Q: Which surface does this antibody Fv cover on its target, a bacterial DUF192 domain-containing protein?
Target: MVLEPEGAPPVEVRVEVADTPAARQRGLMFRRHMPRDAGMLFIFPRAEPRSFWMRNTFLALDILFIGADRRVVGVVEHASPLTDDSRAVEADSQYVLEVHAGFARTHSLSTGTPVRFTGLPEE
Starting heavy and light chains: VH: QVQLKESGPGLVAPSQSLSITCTVSGFSLTDYAVNWIRQPPGKGLEWLGMIFDPEIISYNSALKSRLSITKDNSKSQVFLKMNSLQTDDTARYYCARLRGPSVADRDFAYWGQGTLVTVSA VL: DIQMTQTTSSLSASLGDRVTISCRASHDIIKFLNWYQQKPDGTLKLLIYYASRLHSGVPSRFSGSGSGTDYSLTISNLEQEDVATYFCQQGFSRTVTFGGGTKLEIK

Structure prediction before any mutation:
Amino acid sequence: MVLEPEGAPPVEVRVEVADTPAARQRGLMFRRHMPRDAGMLFIFPRAEPRSFWMRNTFLALDILFIGADRRVVGVVEHASPLTDDSRAVEADSQYVLEVHAGFARTHSLSTGTPVRFTGLPEE
Amino acid sequence: QVQLKESGPGLVAPSQSLSITCTVSGFSLTDYAVNWIRQPPGKGLEWLGMIFDPEIISYNSALKSRLSITKDNSKSQVFLKMNSLQTDDTARYYCARLRGPSVADRDFAYWGQGTLVTVSA
Amino acid sequence: DIQMTQTTSSLSASLGDRVTISCRASHDIIKFLNWYQQKPDGTLKLLIYYASRLHSGVPSRFSGSGSGTDYSLTISNLEQEDVATYFCQQGFSRTVTFGGGTKLEIK
Repeated sequence: MVLEPEGAPPVEVRVEVADTPAARQRGLMFRRHMPRDAGMLFIFPRAEPRSFWMRNTFLALDILFIGADRRVVGVVEHASPLTDDSRAVEADSQYVLEVHAGFARTHSLSTGTPVRFTGLPEE
Repeated sequence: QVQLKESGPGLVAPSQSLSITCTVSGFSLTDYAVNWIRQPPGKGLEWLGMIFDPEIISYNSALKSRLSITKDNSKSQVFLKMNSLQTDDTARYYCARLRGPSVADRDFAYWGQGTLVTVSA
Repeated sequence: DIQMTQTTSSLSASLGDRVTISCRASHDIIKFLNWYQQKPDGTLKLLIYYASRLHSGVPSRFSGSGSGTDYSLTISNLEQEDVATYFCQQGFSRTVTFGGGTKLEIK
């Protein structure tokens, strides 16, 4: 997938897709290693308010919430590993991207950033 | 068409174990978590825990040492077990399903009718 | 755990009245707040999710509002069938907690 921050170079992220209830629930749990340009893309049937937690997740993550219009609607930076604390933003999301902590700041990713999904089937 | 129905023992002696079955229809247990909630007579609601799969189970921390939640996807059944019963475990026990398949939503749109369990000598 | 408080345990009102039931969270729950109706026979029904969204099949005389730690359920044009106990519940944290309930009676 590609994120297109205003005033910064486009960012390509190689994503593992979680588009079933089981895959979404498991997420990145138990993962010890992930390439710096990789992440997990969660795909939901509709845009709704969402919260995420870091239970059984060893990686420190940035969480990008993406609206049905394929724009970032919120960013949670530096979600701590191995916590049950919930993370959420006050906006509906249909997609969520999990990447390494610090990724969003490094690439100037913020609310409003357009997102393109490459190599995914159209609905 | 989504339905949940609890089936339990009715009366149980103190110090024994409680076993309750939630039988579901109209949805697959592979897609939705099932939650357990209880209500002592004349009191409020207490969440007990939930199961999505064997690695994704949550328990109320105050009761965790006494609770076990399991399921059989092929039988469309979820099982609640509670050990070391006391008289204050007397309650109506409910199983419930979320509105959507995400466990993060935790808005219980579908409830069973509940089953009364009385813990008495 | 996030504590949910309904300071009014019992409320009495007349048919046709507008009633408001309050709920307060010990922490910001970012509108992850649900309302339930429990009829006298013990049956439970989701009314409102995400603070203000009406669940399918629920009469429009029910509405919810609030943000942060302070939330409310409003019932307009009270009907006899609205005799019930109303619970708030936070769905923000992994551990689910309910308010103590508010019993609504018709006088």

A: It covers a helical stretch and neighbouring loops that mix aromatic and charged side chains. Heavy loops meet target P21, Q25, R26, E48, W53 and R55, while light loops span P49 to S51 and an acidic stretch from D84 to D92. Numbering is sequential along each chain. All structures and outcomes here come from computation, not measurement.

Q: Would dropping the variant with S to Y at heavy 58, D to Y at heavy 105 and R to H at light 53 mean missing a better binder?

A: No, predicted binding declines sharply. Heavy D105 sits near like-charged target E48, but heavy S58 hydrogen-bonds to target R55 and light R53 forms a salt bridge with target D92. The variant has no reliable placement, so blame cannot be assigned. The starting design remains the template, our best so far.

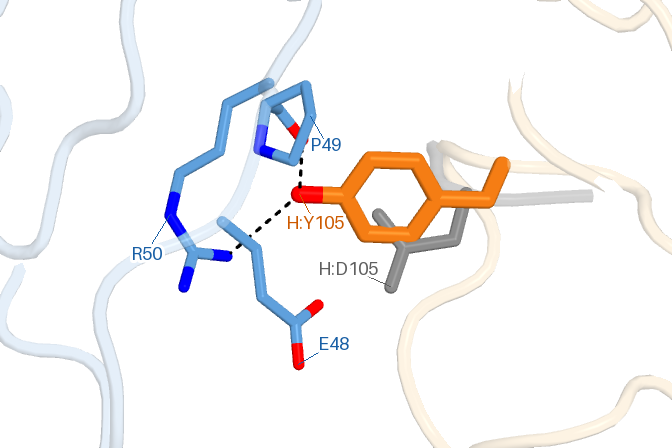
D to Y at heavy 105 near target E48, P49 and R50, with the old side chain gray, the new orange and the target blue. Dashes in these pictures mark polar contacts in a single prediction; the discussion ignores those that don't recur across predictions.

Q: Do V to I at heavy 103 and Y to D at light 50 improve affinity?

A: No, predicted affinity drops steeply. Heavy V103 rests on target Q25 and W53, and light Y50 on target P49. No dependable complex emerges, though trading a ring for a charge against proline is plausibly costly.

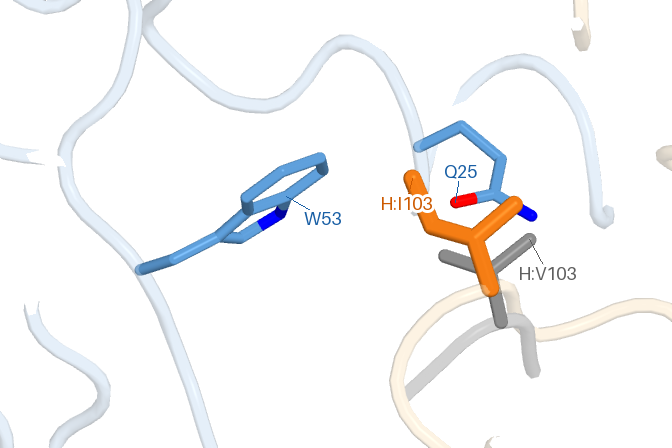
V to I at heavy 103, with target Q25 and W53.

Q: Does the variant with D to V at heavy 31 and D to R at heavy 105 bind more tightly?

A: No, modelled binding is much weaker. Heavy D31 touches target P21, and arginine at heavy 105 could in principle pair with target E48. With the binder's position uncertain, neither mutation can be judged separately.

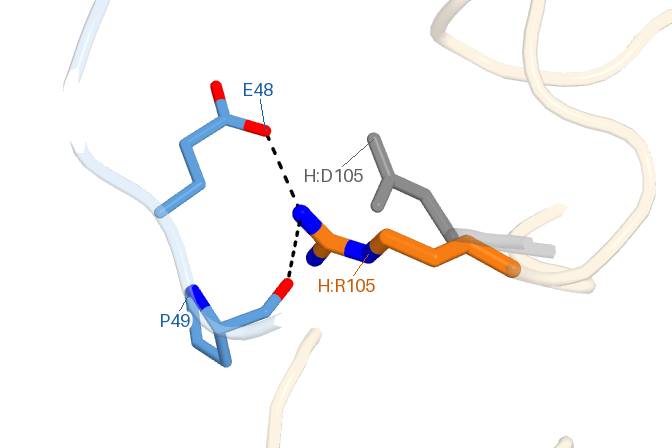
D to R at heavy 105, with target E48 and P49.

Q: What happens with I to L at heavy 56, R to A at heavy 106 and S to G at light 93?

A: Predicted affinity holds steady. Heavy 56 shifts from target Q25 to M29 and W53, suitable partners for leucine. Heavy 106 loses target W53, and light 93 its faint touch on S86. Gains may offset losses, and the template stays.

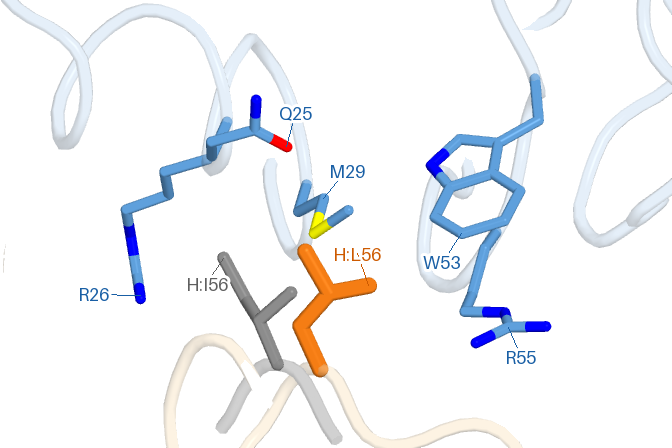
I to L at heavy 56, with target Q25, M29 and W53.

Q: What is expected from E to D at heavy 55, D to K at heavy 105 and K to H at light 31?

A: Binding is likely much impaired, with no trustworthy pose. The mutations disturb two salt bridges, heavy E55 to target R26 and light K31 to target E90. Each replacement of heavy D105 so far accompanies a large decline, so it may matter despite the nearby like charge, but it never changes alone.

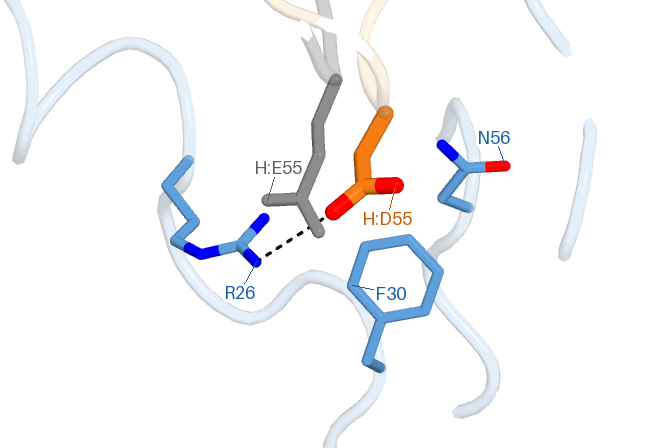
E to D at heavy 55, with target R26, F30 and N56.

Q: Would skipping F to M at heavy 52, R to I at heavy 99 and Y to V at light 50 mean missing a better binder?

A: No, computed binding falls far, and the complex cannot be placed confidently. The variant removes the heavy ring against target P21, A22 and Q25, the light ring against P49, and heavy R99's salt bridge with E48. Any of these could be responsible.

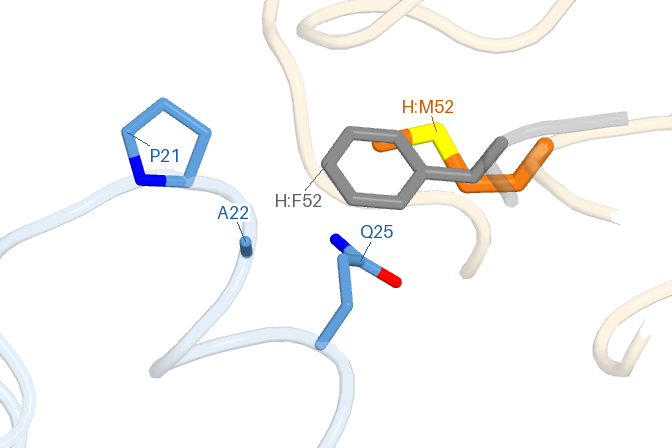
F to M at heavy 52, with target P21, A22 and Q25.

Q: Does A to R at heavy 104 improve affinity?

A: No, predicted affinity is steady. Alanine only grazes target S51 and W53, whereas arginine lies against target F52 and W53 and hydrogen-bonds to the R24 backbone. The added contacts bring no clear benefit, so the template stays.

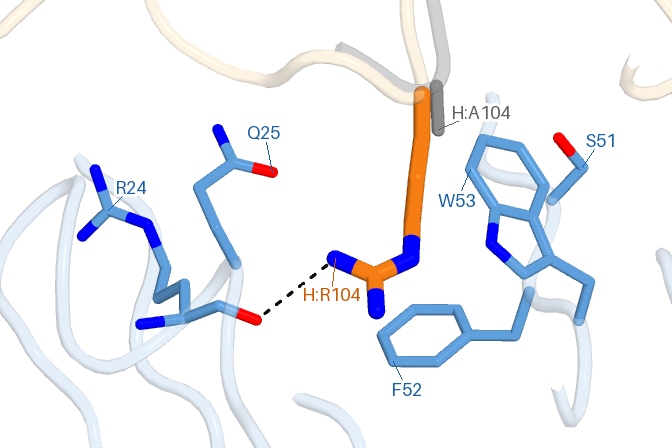
A to R at heavy 104, with target R24, F52 and W53.

Q: Does S to W at heavy 102 give tighter binding?

A: Yes, modelled binding is much tighter. Serine makes no lasting contact, while tryptophan nestles against target R24, Q25, F44 and F52 and hydrogen-bonds to the S51 backbone. Its broad ring apparently fills an unused, partly aromatic site. This lone mutation earns the credit and enters the template.

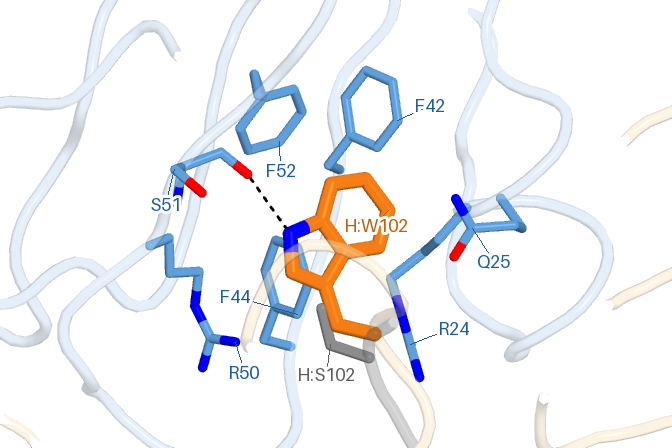
S to W at heavy 102, with target R24, Q25, F44, S51 and F52.

Q: What happens with F to Y at heavy 52, A to R at heavy 104 and T to P at light 95?

A: Predicted affinity rises, and all three are carried forward. Heavy 52 keeps target Q25 but loses A22. Heavy 104 trades a backbone hydrogen bond with target S51 for one to the Q25 backbone, plus packing on target F52 and W53. Light 95 has no stable contact either way, though proline might stiffen its loop. No single mutation can claim the gain.

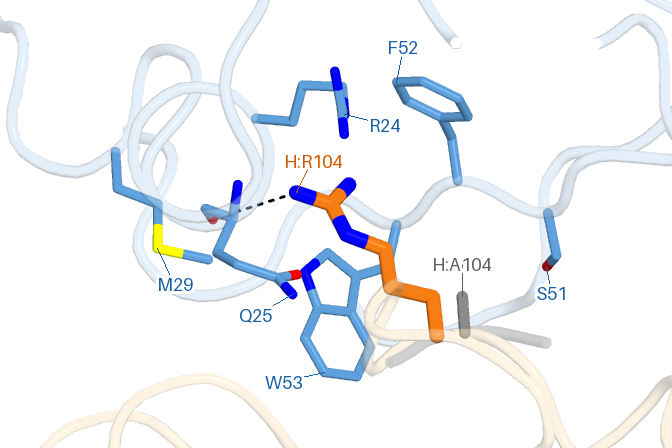
A to R at heavy 104, with target Q25, S51, F52 and W53.

Q: What is expected from D to N at heavy 53 and S to G at light 93?

A: Binding is likely improved, and both join the template. Neither new residue holds the target, so direct contacts do not explain it. The effect may be indirect: heavy R104 moves from target Q25 and F52 toward S51 and S86, and heavy I56 regains Q25.

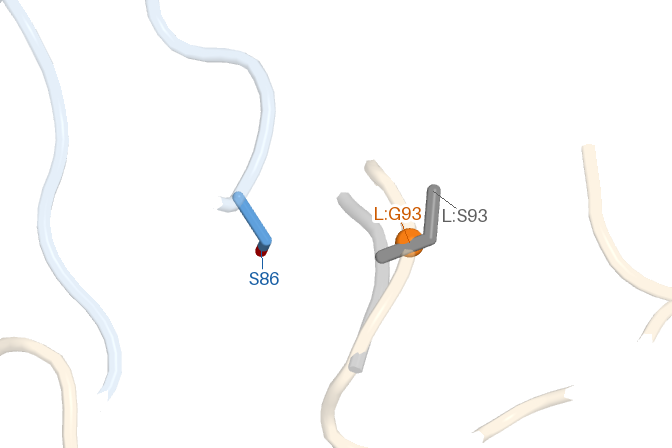
S to G at light 93, with target S86.

Q: Would omitting R to V at heavy 106, F to L at light 32 and Y to K at light 50 mean missing a better binder?

A: No, predicted binding declines. Heavy 106 loses its hydrogen bond to target S86. Light L32 keeps target A88 but loses P49 and S51, while light K50 retains P49 and hydrogen-bonds to S51. That bond seemingly cannot offset the losses, so the template stays.

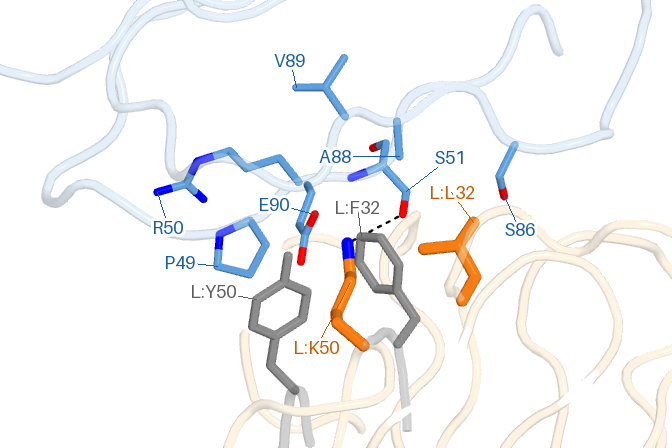
F to L at light 32 and Y to K at light 50, with target P49, S51 and A88.

Q: Does E to D at heavy 55, on its own, improve affinity?

A: No, computed affinity is steady. The shorter acid keeps the salt bridge with target R26, the packing on F30 and the backbone hydrogen bond with N56. This suggests it did not drive the earlier decline, although the template differs now. E55 stays.

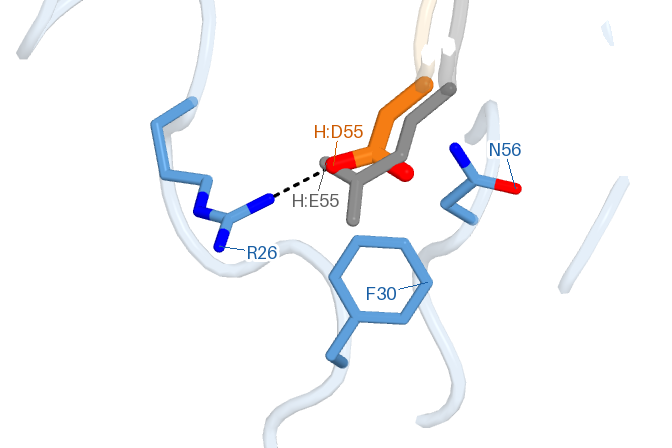
E to D at heavy 55, with target R26, F30 and N56.

Q: Does the variant with R to Y at heavy 104 and R to W at light 94 bind more tightly?

A: No, modelled binding is weaker. Heavy Y104 adds packing on target F52 and hydrogen-bonds to Q25 and W53 instead of S51 and S86. Light W94 gains target W53 but forfeits the salt bridge with D85. That acidic loop may prefer a positive partner, and both arginines stay.

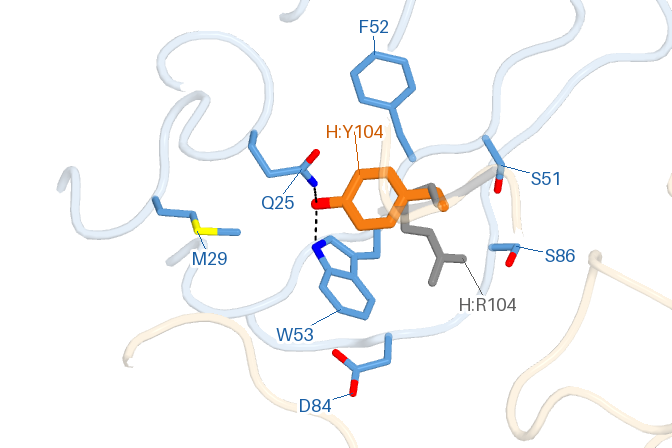
R to Y at heavy 104, with target Q25, S51, F52, W53 and S86.

Q: What happens with W to Y at heavy 102 and R to E at heavy 106?

A: Predicted affinity falls, so neither is kept. Tyrosine retains only target Q25, losing R24, F44, F52 and the S51 backbone bond. Heavy E106 loses the bond to target S86. The smaller ring probably underfills the site, though the charge reversal may contribute.

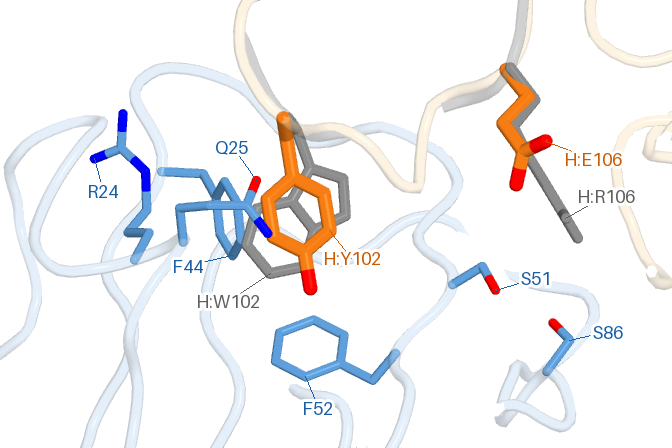
W to Y at heavy 102 and R to E at heavy 106, with target Q25, F44, F52 and S86.

Q: What is expected from Y to F at heavy 52?

A: Binding is likely comparable. Phenylalanine keeps target Q25 and recovers A22. The hydroxyl seems dispensable and probably did not drive the earlier gain. The template keeps Y52.

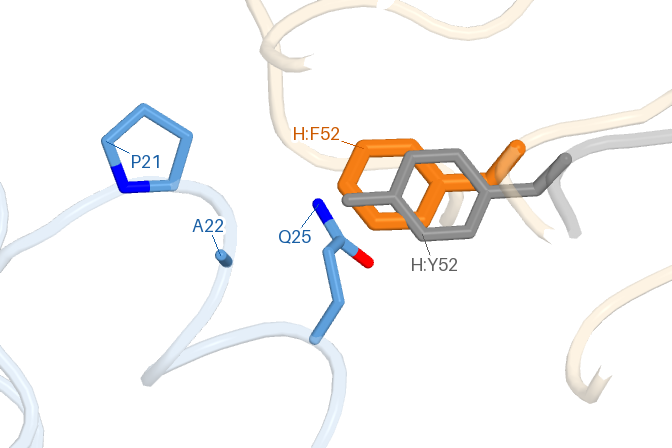
Y to F at heavy 52, with target A22 and Q25.

Q: Which design is best overall?

A: The current template, with a confidently modelled interface and far better predicted binding than the start. It carries heavy Y52, N53, W102 and R104, and light G93 and P95.
Final sequences: VH: QVQLKESGPGLVAPSQSLSITCTVSGFSLTDYAVNWIRQPPGKGLEWLGMIYNPEIISYNSALKSRLSITKDNSKSQVFLKMNSLQTDDTARYYCARLRGPWVRDRDFAYWGQGTLVTVSA VL: DIQMTQTTSSLSASLGDRVTISCRASHDIIKFLNWYQQKPDGTLKLLIYYASRLHSGVPSRFSGSGSGTDYSLTISNLEQEDVATYFCQQGFGRPVTFGGGTKLEIK

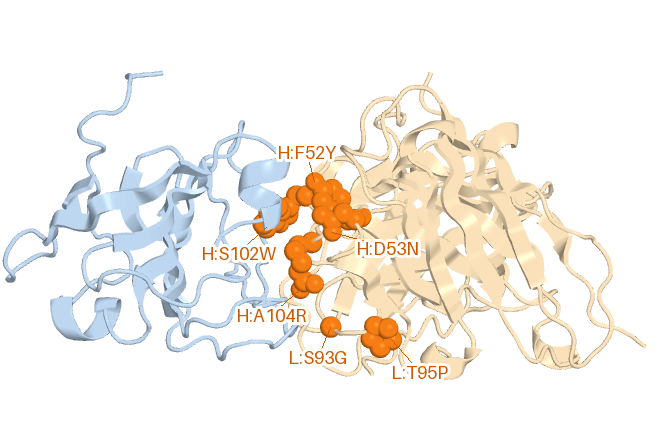
The final complex, with the target pale blue, the binder pale orange and the changed side chains as orange spheres.

Q: What does this target want from a binder?

A: Above all, the predictions favor tryptophan at heavy 102, against target R24, Q25, F44 and F52. Heavy 52 accepts phenylalanine or tyrosine beside target Q25, and heavy 55 accepts either acid opposite R26.

Less certainly, since the evidence comes from combined mutations, they favor aromatic rings at light 32 and 50 over target P49, and arginines at heavy 104 and 106 near S86. They also favor positive partners for the target's acids: heavy R99 for E48, light K31 for E90, light R53 for D92 and light R94 for D85. The variants to avoid shrink heavy 102, strip away those rings or salt bridges, or replace heavy D105, however awkward its charge looks.